The target is immunity protein 8 of a polymorphic toxin system from Pasteurellaceae.

Target sequence: MLIFAELKRIDFNGYILNKDEAQIAILNSSYFISLCLSIGEKGKEGADFFNVDIFNTGWVREKKMVFGGNSFIFDDFDDFDDIEKYIKEFIGSIYGDSWSDVLIKLRRYFLWEYEDYQCID

Starting minibinder sequence: SSKQTPAEIAALTPQERRDTIAKTKRKIKAAELGISQTKNDGTKSKADAAALLTRGYKYRRQLKTLLAMLQQ

Nothing here has been measured in a laboratory: all structures and effects on binding are a model's predictions.

Is there any binding benefit from changing the binder's K to Q at position 44? None: it is a predicted liability. K44 sits in a loop and only grazes the target's N28, and the variant cannot be placed on the target with confidence. So slight a contact does not explain the result, though losing a positive charge may matter against this acidic target. The starting sequence remains the working design.

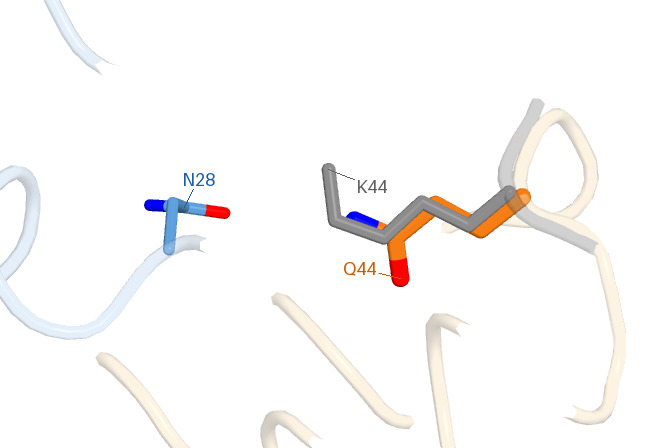
K to Q at position 44, overlaid on the earlier design's pose, with the old side chain in gray, the new one in orange and the target's N28 in blue. Dashes in these pictures mark polar contacts in a single prediction; the text counts only contacts that most of the models share.

Is the variant with Y to L at position 59 predicted to bind more strongly? No, it appears to bind more weakly. From helix 3, the binder's Y59 hydrogen-bonds to the target's Q23 and rests against Q23, D78 and D79. The variant has no reliable pose, so the missing ring, the missing hydroxyl or both could be responsible.

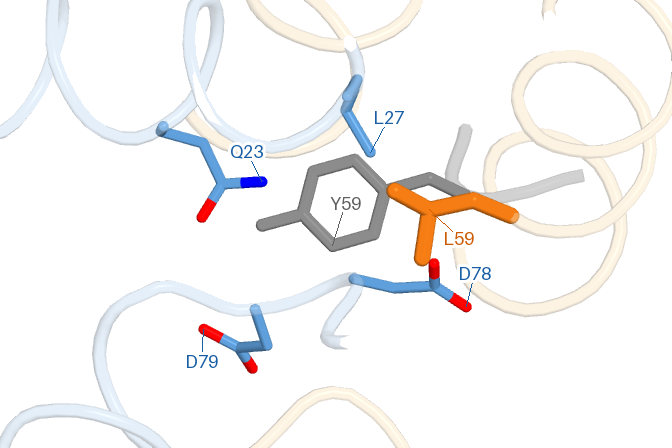
Y to L at position 59, with the target's Q23, L27, D78 and D79.

A quick check on R to Y at position 55: gain, loss or wash? A predicted loss. R55, in the binder's helix 3, forms a salt bridge with the target's D78, lies against L27 and hydrogen-bonds to the backbone of L27 and F77. No dependable pose emerges with Y, whose rigid, neutral ring probably cannot replace that mix of charge and hydrogen bonding.

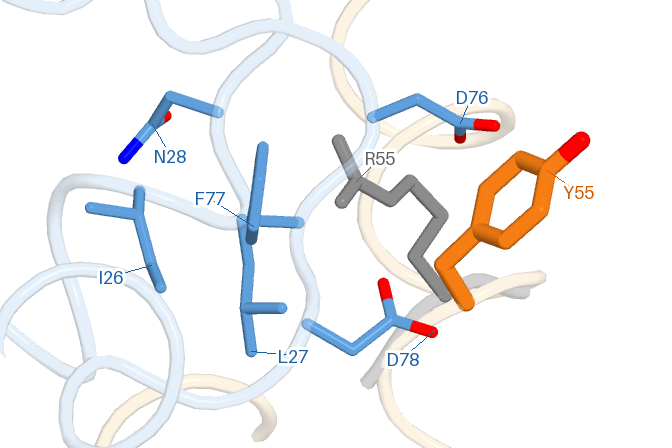
R to Y at position 55, overlaid on the earlier pose, with target residues including L27, F77 and D78.

Does binding benefit from K to Y at position 58? No, the substitution is modelled as a drawback. K58, in helix 3, only brushes the target's D78, and the variant's placement is uncertain. Lost charge or added bulk could be the cause, but the contacts do not settle it.

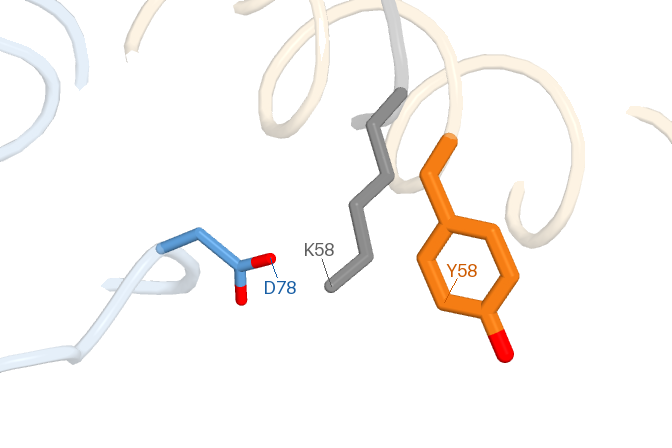
K to Y at position 58, with the target's D78.

Is Y to K at position 59 expected to strengthen binding? No, it is expected to weaken it. The ring that lies against the target's Q23, D78 and D79 is removed, and no convincing pose results. Since neither a hydrophobic L nor a positive K stands in for Y, the flat ring may be what this spot favors.

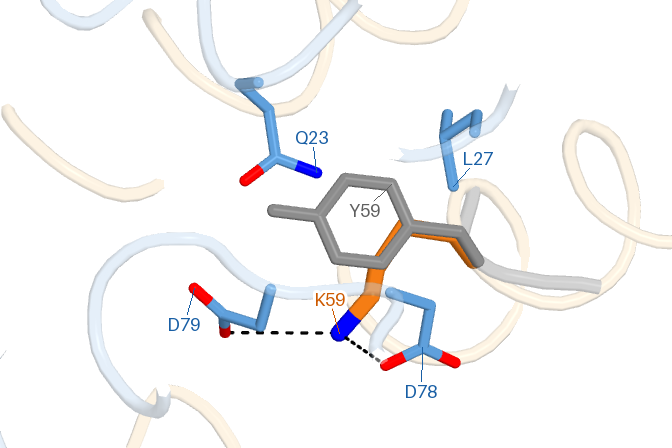
Y to K at position 59, with the target's Q23, L27, D78 and D79.

Gain, loss or wash for K to S at position 44? A computed loss. The loop's K44 has only a glancing contact with the target's N28, and the variant finds no clear pose. S and Q differ in length but are both neutral, which hints that charge matters here.

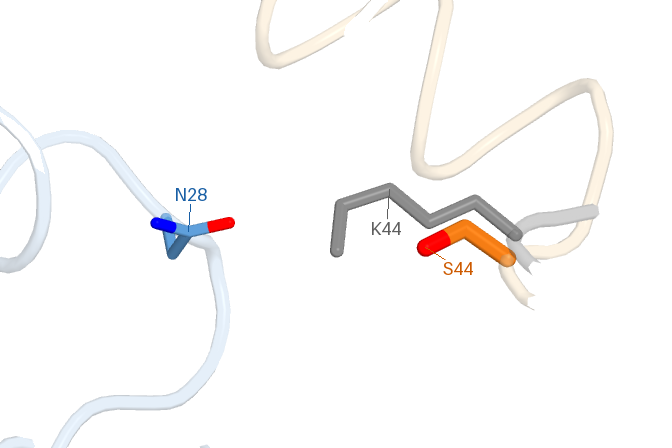
K to S at position 44, overlaid on the earlier pose, with the target's N28.

Any binding benefit from Y to F at position 59? No benefit and no harm are predicted. F loses the hydrogen bond to the target's Q23 but still lies against Q23, D78 and D79, and also meets L27. Elsewhere, the binder's K27 and A30 settle against the target's D79 and Q23 respectively, while the binder's L52 trades the target's L27 for S29. The ring seems to matter more than the hydroxyl. The working design keeps Y.

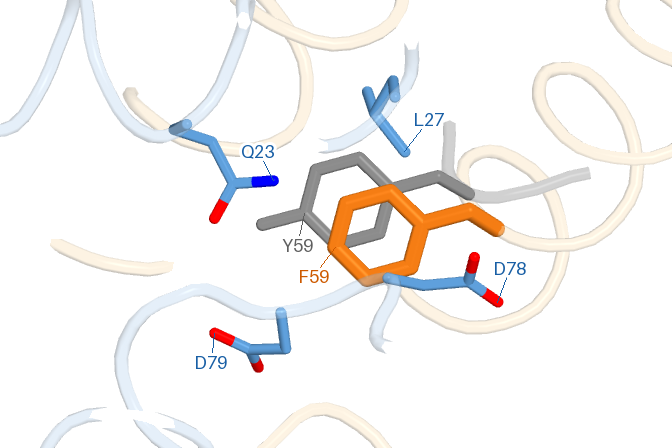
Y to F at position 59, with the target's Q23, L27, D78 and D79.

Is the variant with D to Y at position 48 predicted to bind more tightly? No, it appears weaker. D48, in the binder's helix 3, has no lasting contact with the target, and the variant has no trustworthy pose. The contacts leave this result unexplained.

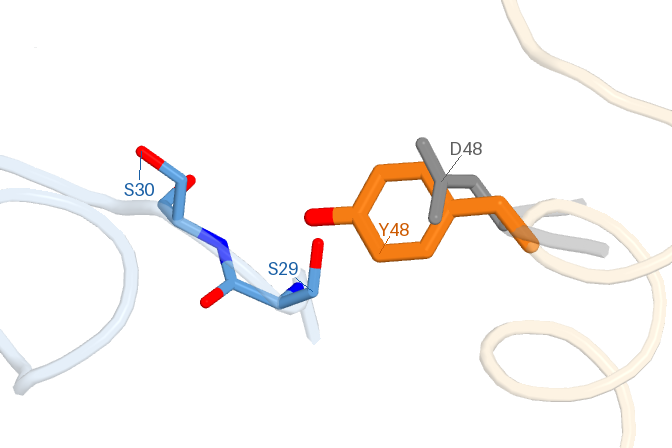
D to Y at position 48, overlaid on the earlier pose, with the target's S29 and S30.

Is R to H at position 26 a gain, a loss or a wash? A predicted gain. R26, in helix 2, makes no consistent contact, whereas H26 hydrogen-bonds to the target's D20. The binder's R55 also gains a hydrogen bond to the backbone of the target's I26, while the binder's L33 leaves the target's I24. The shorter, less flexible H may hold its polar group at a better distance from D20. H26 joins the working design.

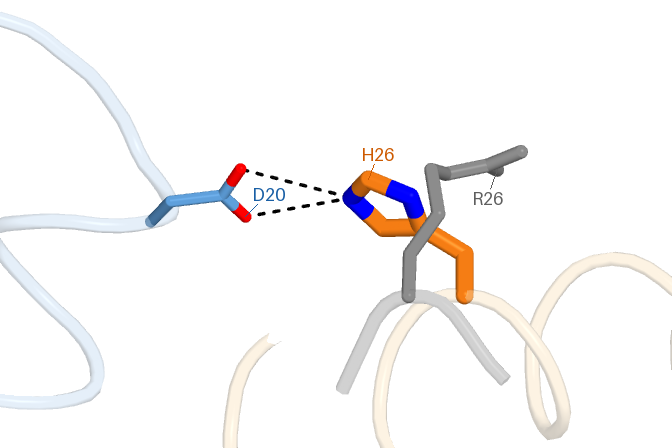
R to H at position 26, with the target's D20.

Does L to F at position 52 bring any binding benefit? Yes, a large predicted benefit. L52, in helix 3, sits against the target's L27 and N28, and F keeps these contacts while extending to I24. The larger ring probably covers the hydrophobic patch of I24 and L27 more fully.

Around it, the binder's L33 returns to the target's I24, and the binder's K44 and D48 gain hydrogen bonds to the target's N28 and S29 respectively. The bond from R55 to the target's I26 backbone is lost. F52 is carried forward alongside H26.

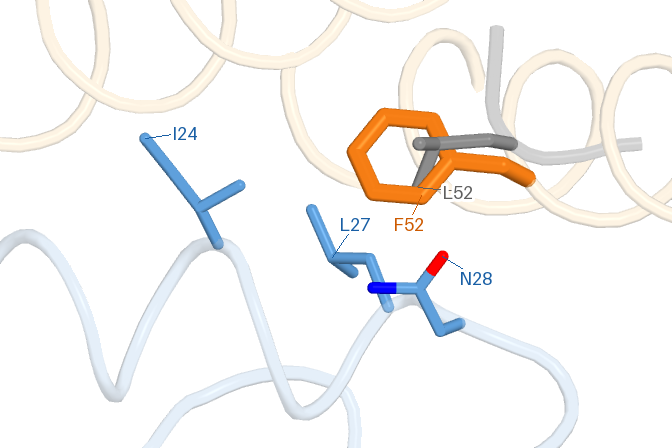
L to F at position 52, with the target's I24, L27 and N28.

Is stronger binding predicted with Y to H at position 59? No, the variant appears to bind far more weakly. In the working design, Y59 now hydrogen-bonds to the target's Q23 and D79 and presses against Q23, L27, D78 and D79. H keeps much of this but loses the L27 contact and the D79 bond. New hydrogen bonds, from H59 to the target's D78 backbone and from the binder's S1 to the target's D82, do not compensate. Given that F was tolerated, the H ring is probably too small or too polar.

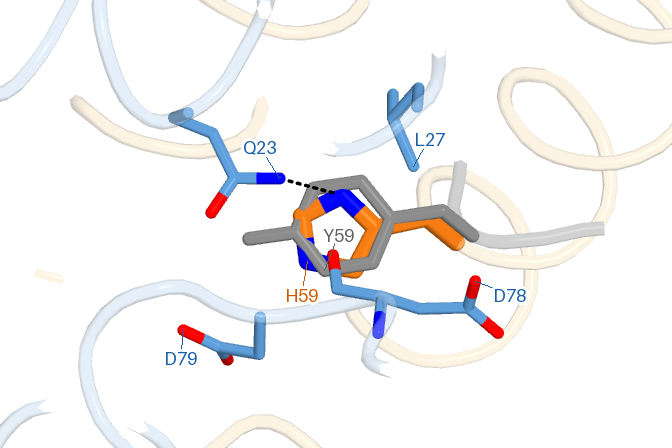
Y to H at position 59, with the target's Q23, L27, D78 and D79.

A quick check on K to T at position 27: gain, loss or wash? A large predicted loss. K27, in helix 2, forms salt bridges with the target's D79 and D81, while the short, neutral T holds no stable contact. The binder's K23 also loses its salt bridge to D81, and its H26 and L33 stop resting on the target's D20 and I24. New contacts from the binder's S1 and S2 to the target's D81 and D79 fall short of repairing this. The acidic patch seems to need a long, positive partner.

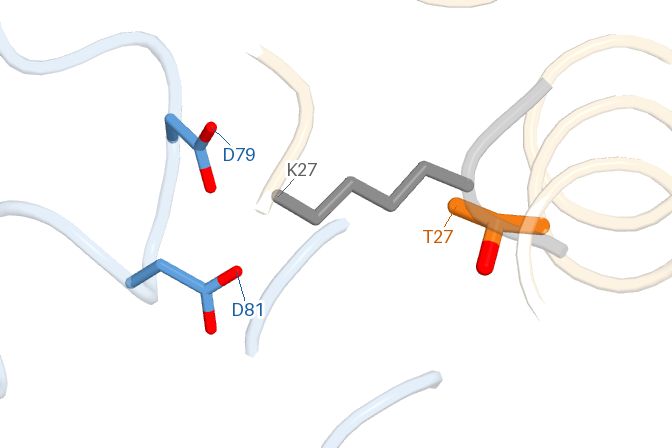
K to T at position 27, with the target's D79 and D81.

Is there a binding benefit from K to N at position 58? Neither benefit nor harm is expected. Both side chains merely skim the target's D78, although the variant loses the salt bridge between the binder's K23 and the target's D81. Because neutral N is tolerated, the earlier trouble with Y more likely reflects bulk than lost charge. K58 stays.

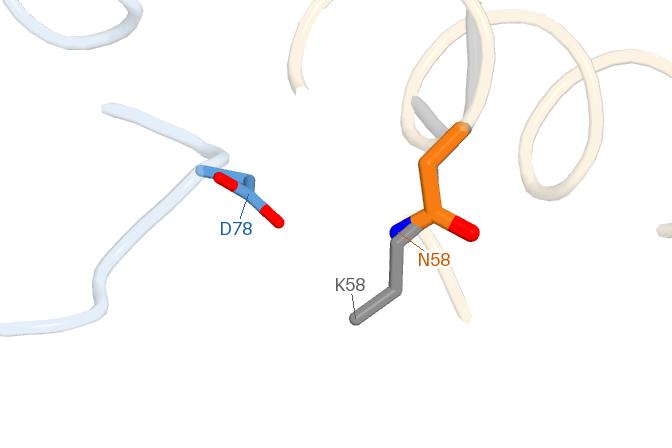
K to N at position 58, with the target's D78.

Is the variant with K to H at position 44 modelled to bind more strongly? No, it looks weaker. K44 now hydrogen-bonds to the target's N28, but so does H, so the contacts do not explain the difference. H is mostly uncharged at neutral pH, which fits the idea that this loop position favors a positive charge.

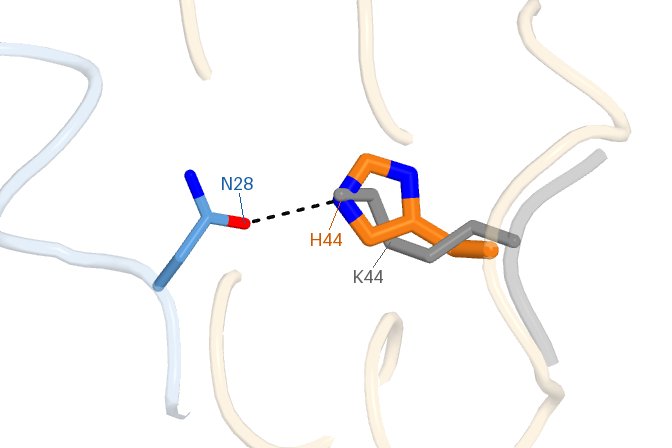
K to H at position 44, with the target's N28.

Gain, loss or wash for A to V at position 30? A computed gain. A30, in helix 2, scarcely reaches the target's D20 and I24, whereas V nestles against D20, Q23 and I24, probably filling a small gap. The binder's R55 shifts its hydrogen bond from the backbone of the target's F77 to that of L27 and loses a salt bridge with D76. The binder's D48 also lets go of the target's S29. V30 enters the working design.

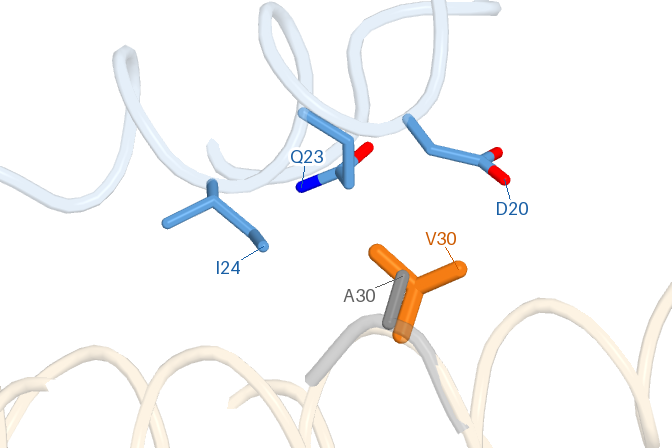
A to V at position 30, with the target's D20, Q23 and I24.

Any binding benefit from K to R at position 44? None is predicted, and no harm either. R keeps the hydrogen bond to the target's N28. It matches K where Q, S and H fall behind, suggesting that a long, positive side chain is what counts. The working design retains K44.

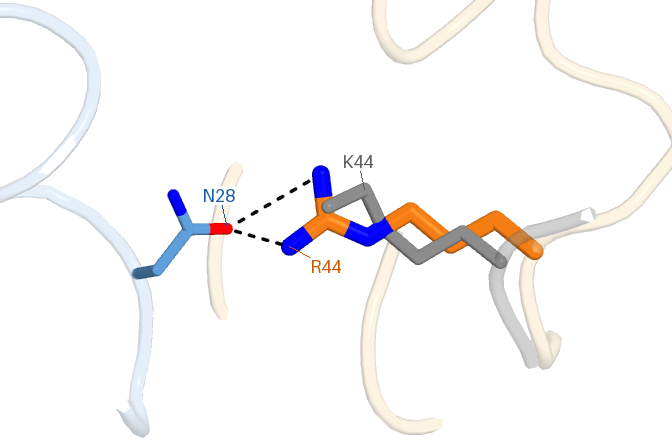
K to R at position 44, with the target's N28.

With V30 in place, is K to N at position 58 predicted to strengthen binding? No, it appears comparable. K58 now forms a salt bridge with the target's D78, which N hardly reaches, and in the variant the binder's R55 moves its hydrogen bond from the target's L27 backbone back to F77. That salt bridge seems to contribute little, and the working design is unchanged.

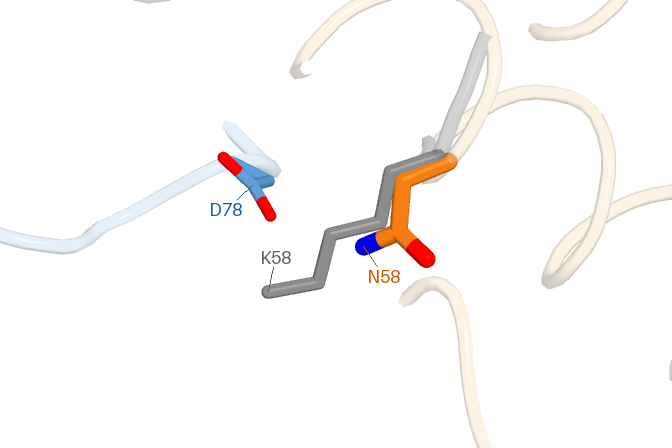
K to N at position 58, shown with the target's D78.

The best design overall carries R to H at position 26, A to V at position 30 and L to F at position 52. It is predicted to bind far better than the starting design, and its interface is modelled with confidence.

Final sequence: SSKQTPAEIAALTPQERRDTIAKTKHKIKVAELGISQTKNDGTKSKADAAAFLTRGYKYRRQLKTLLAMLQQ

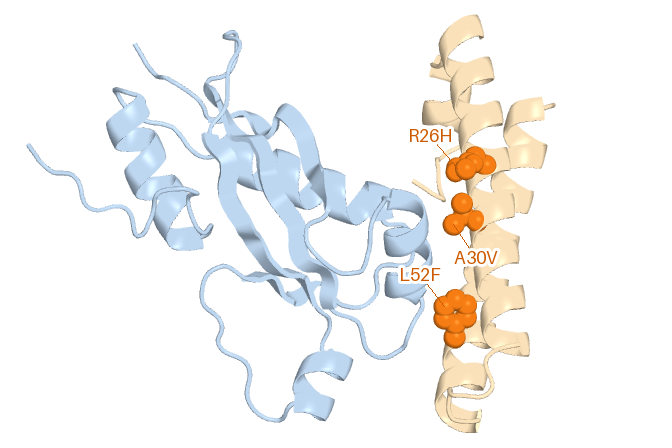
The whole final complex, with the target in pale blue, the binder in pale orange and the side chains that differ from the start as orange spheres.

The predictions favor a binder that covers the target's I24 and L27 with nonpolar side chains and meets its acidic residues with positive ones. On the binder, that means an aromatic F at position 52, a compact V at 30 and a six-membered aromatic ring, Y or F, at 59. It also means K at 27 for the target's D79 and D81, R at 55 for the target's backbone around L27, H at 26 for the target's D20, and K or R at 44 beside the target's N28. Binder position 58 is more forgiving and accepts K or N. The predictions argue against removing the positive charge at 27, 44 or 55, putting L, K or H at 59, and placing a bulky Y at 48 or 58.